# Mutating a Minibinder Against Ribosome-Binding Factor A

The target is ribosome-binding factor A from Gammaproteobacteria.

Target sequence: MPKDYPRSLRIAEQIHREIAVMLRDSINDPRVRDFAITEVVVNKDLSTAKVYYTPYTDTDHRAQLQAGLDSCAAHLRKELGRVLHVRCIPKLTFHFDDTTERSTRLEEILIKEKHNNISK

Starting binder, 90 residues: PPNWLRVILRARSPRSFFYTFENFVYYSKDGRYDRARAALDPESRADLDRARALLDQARDVVDNSDDEDRFEDLYRQMRAILARIRRRLQ

Backbone model:
Amino acid sequence: MPKDYPRSLRIAEQIHREIAVMLRDSINDPRVRDFAITEVVVNKDLSTAKVYYTPYTDTDHRAQLQAGLDSCAAHLRKELGRVLHVRCIPKLTFHFDDTTERSTRLEEILIKEKHNNISK
Amino acid sequence: PPNWLRVILRARSPRSFFYTFENFVYYSKDGRYDRARAALDPESRADLDRARALLDQARDVVDNSDDEDRFEDLYRQMRAILARIRRRLQ
């Protein structure tokens, strides 16, 4: 374990800030909207960056959002190369953050069970 | 309550909460944050502005220190404020 500040964590933080701006200002794909970047994880050899996201809307947009993000990944990587003064720019992959959806489903189940018990 | 509020409050870690809230406030597309804020009642709008001030302090901690205890405290305060807004809207 490195005792000093890991390079992968510095790069992940910079990628998060840079791609958040680029996605807000530079991507015009209508599928790429209404979401948050929740985490960026760069592997130790700096070859890949996993970008986790969650939509603010319901789940019917999710497949289109995923496709839109995938379609702009190469462009975003190219733009990162202009600001990340590093030898190799990590390849970007986009991953849905499923923790939010799981919590919503459990809450819906518990609410229904509570109403049923009250009715009895 | 609105989806943005539920999404932020369902974050499972302080870091995930922070990034999700920061993204909503500062990196929302097409004026989404400004419209969401304007749609709140005056009391909830003031609460959101207070939570935003705490978010700015949390960003400063992340950028300029390794004070995990202060970050955790700022996180708990922001979360409490947003939860209060959610309760008010129910």
């Amino acid at each position: 374990m490195p005792k000093d500040y890991p390079r992968s964590l510095r790069i992940a933080e910079q990628i998060h800030r840079e791609i958040a701006v680029m996605l807000r200002d530079s991507i015009n794909d209508p599928r790429v909207r209404d979401f948050a970047i929740t985490e960026v994880v760069v592997n130790k050899d700096l070859s890949t960056a996993k970008v986790y996201y969650t939509p603010y809307t319901d789940t019917d947009h999710r497949a289109q959002l995923q496709a839109g993000l995938d379609s702009c990944a190469a462009h975003l990587r190219k733009e990162l190369g202009r600001v990340l003064h590093v030898r190799c720019i990590p390849k970007l992959t986009f991953h849905f953050d499923d923790t939010t959806e799981r919590s919503t489903r459990l809450e819906e189940i518990l609410i229904k069970e509570k109403h049923n018990n009250i009715s009895k | 309550p609105p989806n943005w509020l539920r999404v932020i409050l369902r974050a499972r870690s302080p870091r995930s909460f922070f990034y999700t809230f920061e993204n909503f406030v500062y990196y929302s597309k097409d004026g989404r944050y400004d419209r969401a804020r304007a749609a709140l009642d005056p009391e909830s709008r003031a609460d959101l502005d207070r939570a935003r001030a705490l978010l700015d302090q949390a960003r400063d901690v992340v950028d300029n220190s390794d004070d995990e205890d202060r970050f955790e405290d700022l996180y708990r305060q922001m979360r409490a404020i947003l939860a209060r807004i959610r309760r008010r809207l129910q």

Every structure and every effect on binding described here was computed, not measured, and any of them could be wrong.

## R32->H

The starting design was the first running best. Its R32, in helix 3, formed a salt bridge with the target's D34 and packed against the target's Y56. This mutation put histidine there.

Note on R32->H: predicted binding stayed put, and the running best was kept. H32 still packed against Y56 but no longer paired with D34. Nearby, binder K29 exchanged one backbone hydrogen bond, to the target's V32, for another, to R24. The aromatic ring of histidine may have preserved enough of the packing to offset the lost charge pair.

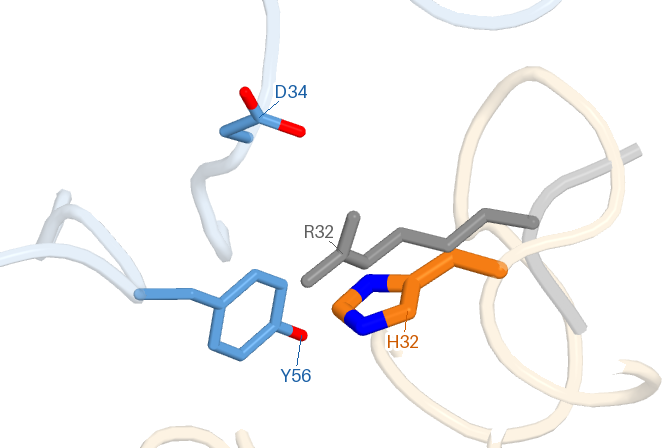
Close-up of R32->H, with the old side chain in gray, the new one in orange and the target's D34 and Y56 in blue. Throughout, dashed lines are the polar contacts of just the one model drawn; the text follows the consensus of the predictions, so the two can differ.

## R12->E/Y26->K/K29->N

Three binder positions changed together. R12, in a loop, packed on the target's T99. Y26, in helix 2, used its own backbone to hydrogen-bond R24 of the target. K29, in the loop after that helix, reached the backbone of the target's L23, I27 and V32 with its side chain and packed on R24.

Predicted binding of the target after R12->E/Y26->K/K29->N deteriorated by a wide margin, so the running best stayed. The model could not settle on a reliable placement for this mutant, so its new contacts cannot be read. The shorter asparagine may have reached the target's backbone less well than lysine, but the three mutations were not separated and none can be singled out.

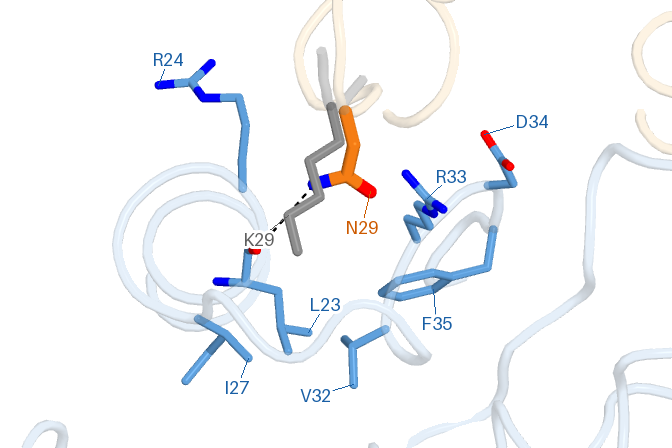
Close-up of K29->N, with the target's L23, R24, I27, V32, R33, D34 and F35.

## D63->N

D63, in helix 4 of the binder, formed a salt bridge with the target's R17, a helix residue. Asparagine is close to aspartate in size but carries no charge.

D63->N was predicted to leave binding to the target unchanged, and the running best was not replaced. N63 made no lasting contact with the target. The salt bridge was therefore lost at little predicted cost, which suggests that this charge pair added little on balance.

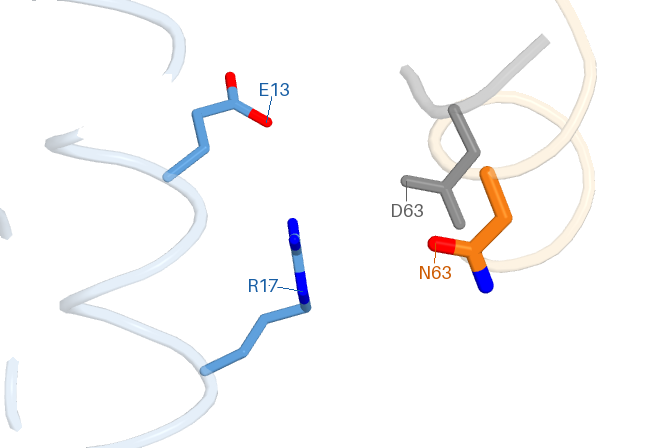
Close-up of D63->N, with the target's E13 and R17.

## R59->L

R59, also in helix 4, sat close to the target's R17, placing two positive charges near each other. The mutation to leucine removed one of them.

For the R59->L mutant, predicted binding to the target probably deteriorated, and the running best held its place. L59 made only slight contact with R17. Relieving a like-charge pair might have been expected to help, so the contacts do not explain this result.

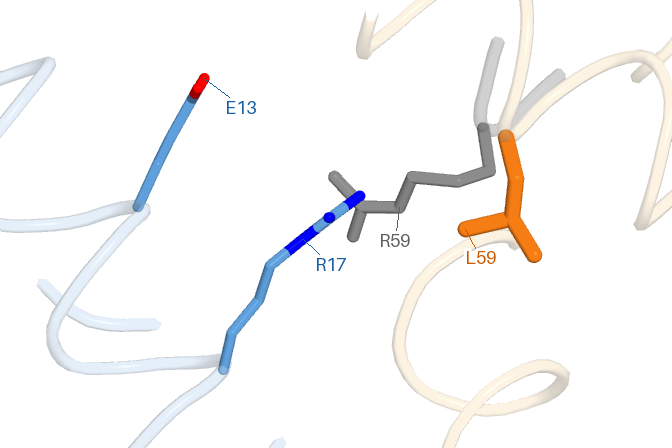
Close-up of R59->L, with the target's E13 and R17.

## Y19->F/F24->L/Y26->N

All three positions lie in helix 2 of the binder. Y19 hydrogen-bonded the target's E13 and packed on E13, H16 and T38. F24 packed on Y56 and hydrogen-bonded it through its own backbone. Y26 made its backbone hydrogen bond to R24.

The Y19->F/F24->L/Y26->N form of the binder was predicted to grip the target far less tightly, and it was set aside. No dependable pose emerged, so the replacement contacts are unknown. Leucine lacks the aromatic ring that F24 offered to Y56, which may have mattered, but the combination hides how much each mutation contributed.

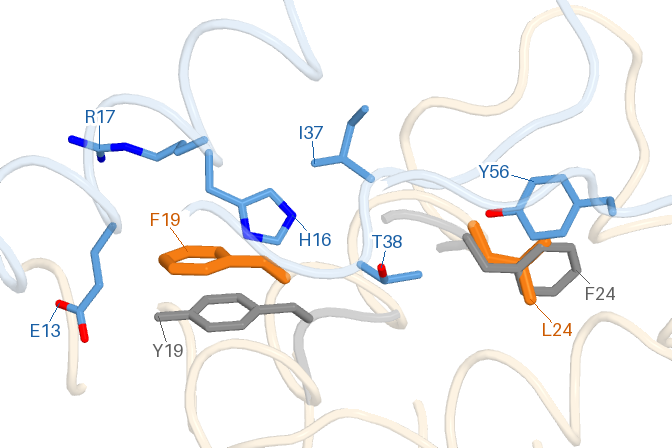
Close-up of Y19->F and F24->L, with the target's E13, H16, R17, I37, T38 and Y56.

## K29->L

Here K29 changed alone. Its side chain hydrogen-bonded the backbone of the target's L23, I27 and V32 and packed on R24. Leucine is nonpolar.

If K29->L went ahead, the running best would be the better binder of the target, according to the prediction. The mutant was not adopted. Its pose was too uncertain to show what L29 touched. The likely reason for the loss is that leucine's side chain cannot form hydrogen bonds, leaving those backbone groups without their partner.

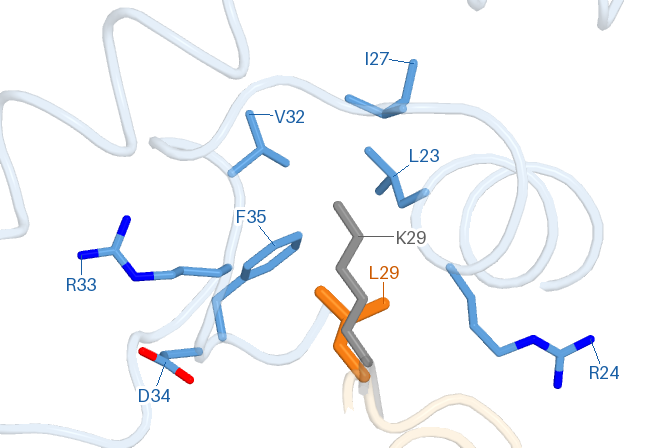
Close-up of K29->L, with the target's L23, R24, I27, V32, R33, D34 and F35.

## N3->R/V7->I/A83->L

N3 and V7 lie in helix 1 of the binder. N3 hydrogen-bonded the backbone of the target's Y56 and packed on that residue, while V7 packed on Y56 alone. A83, in helix 5, had no lasting contact with the target.

Note on N3->R/V7->I/A83->L: predicted binding went up, and this mutant became the running best. R3 formed a salt bridge with the target's D58, hydrogen-bonded T54 and the backbone of P55, and packed on Y56 and T57. I7 packed on A36, T54 and Y56. L83 still made no steady contact. Arginine's positive charge beside D58 is a plausible source of gain, though the three mutations were never tested apart.

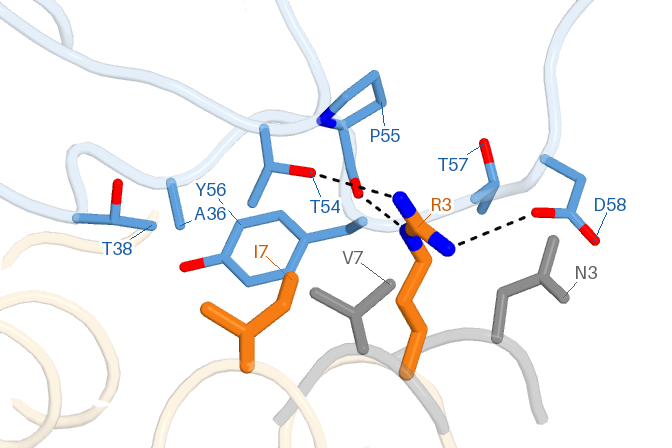
Close-up of N3->R and V7->I, with the target's A36, T38, T54, P55, Y56, T57 and D58.

## Y19->Q

In the new running best, Y19 hydrogen-bonded the target's E13 and packed on E13, H16 and R17. Glutamine replaced the aromatic ring with a smaller polar side chain.

Predicted binding of the target after Y19->Q remained comparable, so the running best was unchanged. Q19 hydrogen-bonded H16 and the backbone of E13, and it packed on both residues. Binder N23 lost its packing on the target's A20. The additional hydrogen bond may simply have compensated for the smaller packing surface.

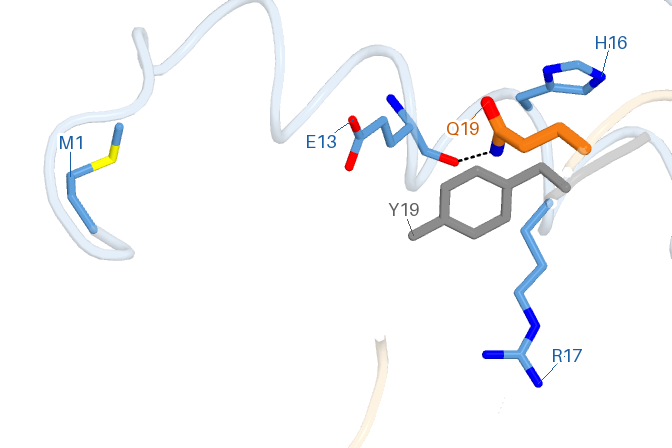
Close-up of Y19->Q, with the target's M1, E13, H16 and R17.

## Y19->L

The same tyrosine was replaced again, this time by leucine. The old residue's contacts were those just described: a hydrogen bond to E13, and packing on E13, H16 and R17 of the target.

Y19->L was predicted to strengthen binding to the target, and it was carried forward as the running best. L19 packed on E13 and H16 without any hydrogen bond, while binder R10 began to pack on T99. The polar group at this position seems dispensable, perhaps because a compact nonpolar side chain has less need to shed water on binding.

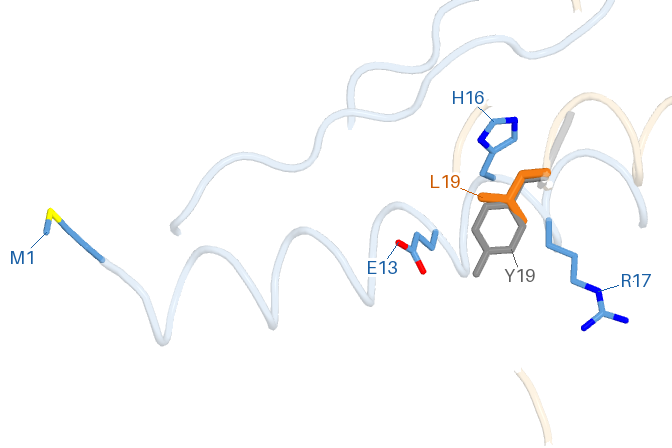
Close-up of Y19->L, with the target's M1, E13, H16 and R17.

## S16->Y

S16, near the start of helix 2, hydrogen-bonded E39, which lies on a strand of the target. Tyrosine is much larger, though it also carries a hydroxyl group.

For the S16->Y mutant, predicted binding to the target probably deteriorated, and by a large amount. The running best remained. Y16 packed on E39 without the hydrogen bond, and N23 lost its hydrogen bond to the backbone of H16. The bulk of the tyrosine was probably hard to accommodate where a small serine had fitted.

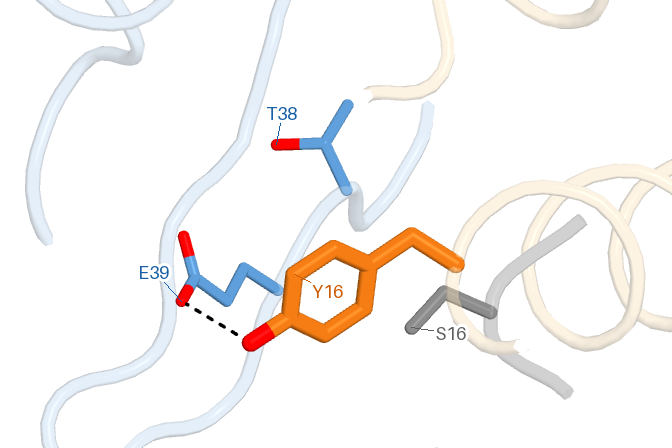
Close-up of S16->Y, with the target's T38 and E39.

## R12->A

By this stage the binder's R12 had no steady contact with the target. The mutation to alanine removed its charge and most of its side chain.

The R12->A form of the binder was predicted to grip the target just as tightly, and the running best stayed in place. A12 only grazed the target's E39, while R10 gained a salt bridge with E107. A residue with no lasting contact probably had little to lose by being trimmed.

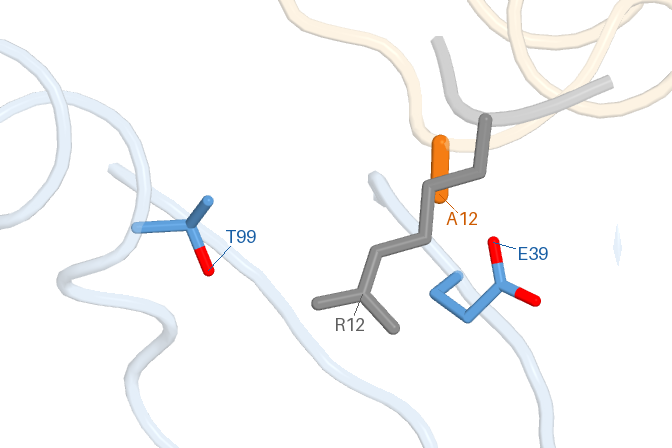
Close-up of R12->A, with the target's E39 and T99.

## N23->Q

N23, in the middle of helix 2, hydrogen-bonded the backbone of the target's H16 and packed on A20. Glutamine keeps the same amide group on a longer side chain.

If N23->Q went ahead, the running best would be outperformed as a binder of the target, the prediction said. The mutation was accepted, giving a new running best. Q23 hydrogen-bonded the backbone of F35 and I37, on a target strand, and packed on A20 and A36. The salt bridge between D63 and R17 also appeared. The extra length probably let the amide reach the strand.

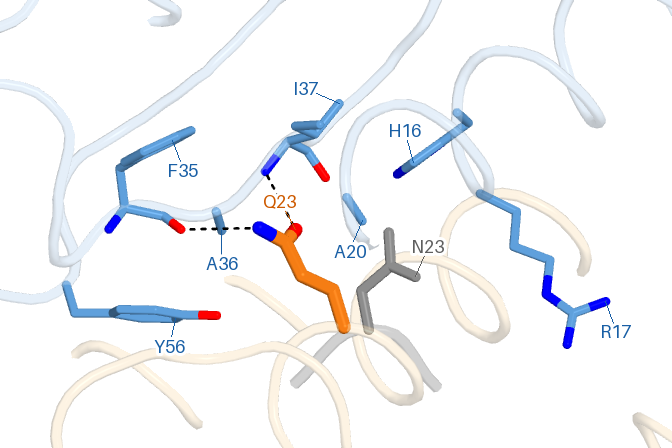
Close-up of N23->Q, with the target's H16, R17, A20, F35, A36, I37 and Y56.

## Y27->W

Y27, near the end of helix 2, packed on the target's A20, V21 and R24. Tryptophan is also aromatic, but larger.

Note on Y27->W: predicted binding went down, and the mutant was not kept. W27 packed on the same three residues, while D63 lost its salt bridge with R17. With the direct contacts retained, the listed interactions give only a partial account; the larger ring may have fitted less comfortably.

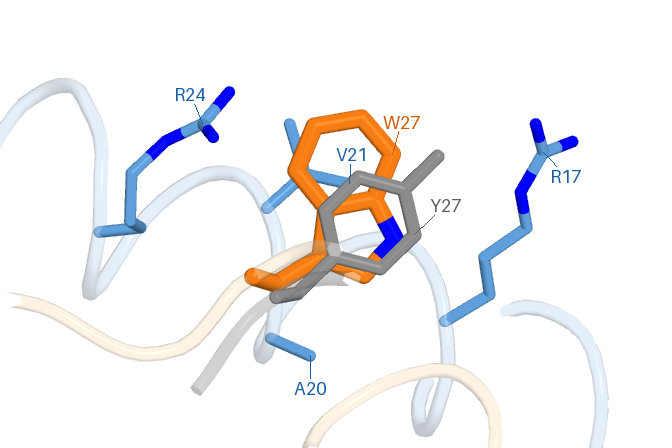
Close-up of Y27->W, with the target's R17, A20, V21 and R24.

## R10->Q/F24->M/S28->R

R10, in helix 1, hydrogen-bonded the target's S103. F24 packed on Y56. S28, in the loop after helix 2, made slight contact with R24 and Y56.

Predicted binding of the target after R10->Q/F24->M/S28->R deteriorated, leaving the running best as it was. Q10 hydrogen-bonded T100 and S103, and R28 packed on Y56 and formed a salt bridge with D34. R6 also gained a hydrogen bond to T104. M24, however, hardly met Y56. Losing that aromatic packing may have outweighed the new polar contacts, but the mutations were not isolated.

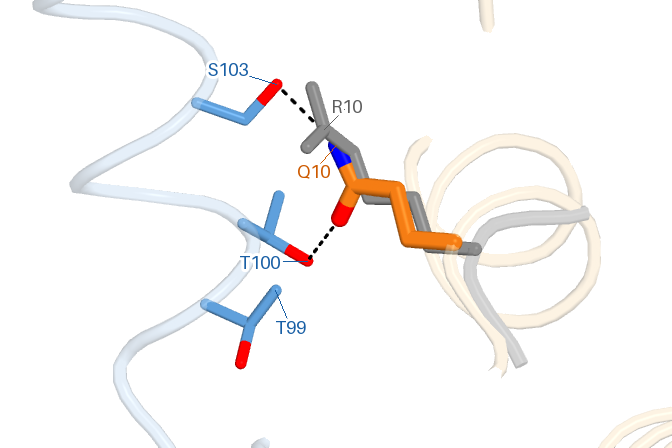
Close-up of R10->Q, with the target's T99, T100 and S103.

## I7->T/L19->Y/Y27->F

I7 packed on the target's T54 and Y56, L19 on E13 and H16, and Y27 on A20, V21 and R24. This mutant made position 7 more polar, returned tyrosine to position 19 and removed the hydroxyl group at position 27.

I7->T/L19->Y/Y27->F was predicted to weaken binding to the target severely, so it was dropped. T7 packed only on T54 and Y19 only on H16, while F27 kept all its neighbors. R3 and S16 gained contacts, but T20 and Q23 each lost a backbone hydrogen bond, to I37 and F35 respectively, and R15 no longer packed on E13. Reduced nonpolar packing is a reasonable suspicion, with no single mutation identifiable as the cause.

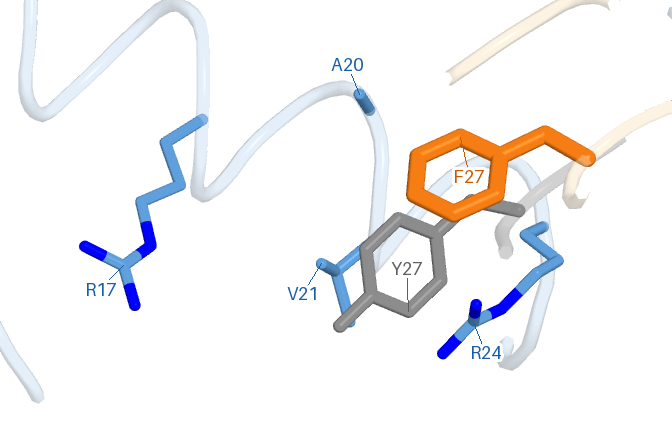
Close-up of Y27->F, with the target's R17, A20, V21 and R24.

## Y27->K

Position 27 changed alone once more. Y27 still packed on the target's A20, V21 and R24, and lysine replaced its aromatic ring with a flexible, positively charged chain.

For the Y27->K mutant, predicted binding to the target probably deteriorated, again by a large amount, and the running best stood. The model gave no trustworthy pose, so the contacts of K27 are unknown. A positive charge near the target's R24, in place of a ring, is a likely reason.

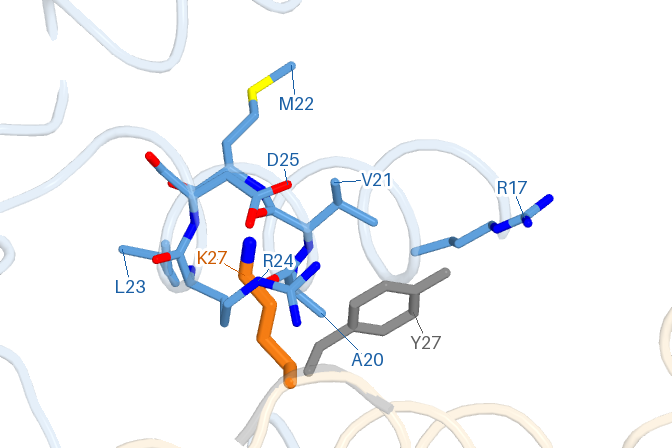
Close-up of Y27->K, laid onto the earlier design's pose, with the target's R17, A20, V21, M22, L23, R24 and D25.

## S16->Y/L19->I/D63->Q

S16 lightly touched the target's H16, T38 and E39. L19 packed on E13 and H16, and D63 formed its salt bridge with R17.

The S16->Y/L19->I/D63->Q form of the binder was predicted to grip the target far less tightly, and it was not carried forward. Y16 packed on E39, I19 packed on E13, H16 and R17, and Q63 had no lasting contact. T20 and Q23 again lost hydrogen bonds to the backbone of I37 and F35. Crowding by Y16 would fit the earlier S16->Y result, but this combination does not prove it.

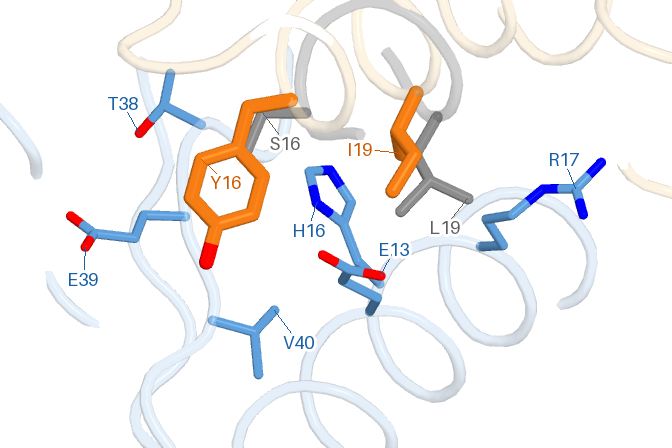
Close-up of S16->Y and L19->I, with the target's E13, H16, R17, T38, E39 and V40.

## R32->P

R32 still paired with the target's D34 and packed on Y56. Proline is uncharged and more rigid.

If R32->P went ahead, the running best would be matched as a binder of the target, by prediction, so it was retained. P32 kept the packing on Y56 but lost the salt bridge. R35 formed one with D34 instead, which may have covered the loss. E22 and S28 gained contacts with R17 and Y56, while W4 and R59 lost theirs with those same residues.

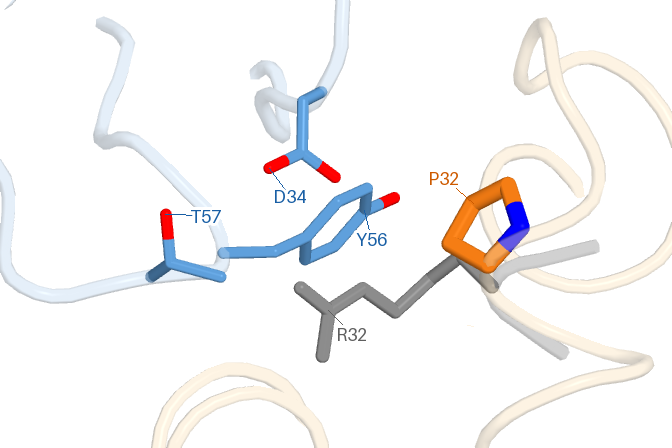
Close-up of R32->P, with the target's D34, Y56 and T57.

## The best design

The overall best was the mutant that had gained N23->Q. It carried N3->R/V7->I/Y19->L/N23->Q/A83->L relative to the start, and its predicted binding was far better.

Best sequence: PPRWLRIILRARSPRSFFLTFEQFVYYSKDGRYDRARAALDPESRADLDRARALLDQARDVVDNSDDEDRFEDLYRQMRAILLRIRRRLQ

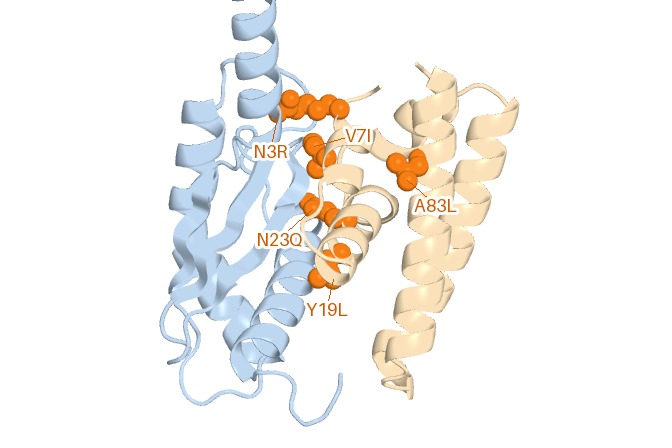
The whole final complex, with the target in pale blue, the binder in pale orange, and the side chains changed by N3->R, V7->I, Y19->L, N23->Q and A83->L as orange spheres.

## What this target wants from a binder

The predictions favor a helix 2 that lies against the target's helix and neighboring strand. Position 19 is best served by leucine, which packs on E13 and H16; glutamine only matched tyrosine there. Position 23 favors glutamine, long enough to hydrogen-bond the strand's backbone. Position 27 favors tyrosine over tryptophan or lysine, while phenylalanine was tried only in a losing combination. Position 16 should stay small, since tyrosine was costly there even alone.

At the loop around Y56, the predictions favor arginine at position 3, near D58, and isoleucine at position 7, though these arrived together. Phenylalanine at position 24 looks worth keeping, but its replacements were never tested alone. Lysine at position 29 should stay, because it holds the target's backbone and leucine did worse.

Not every charge matters equally. Positions 12 and 32 tolerated the loss of arginine, and D63 tolerated the loss of its charge in the starting design. R59 is better kept, for reasons the contacts leave unclear. Above all, the predictions advise against excess bulk at position 16, a positive charge at position 27 and a nonpolar side chain at position 29.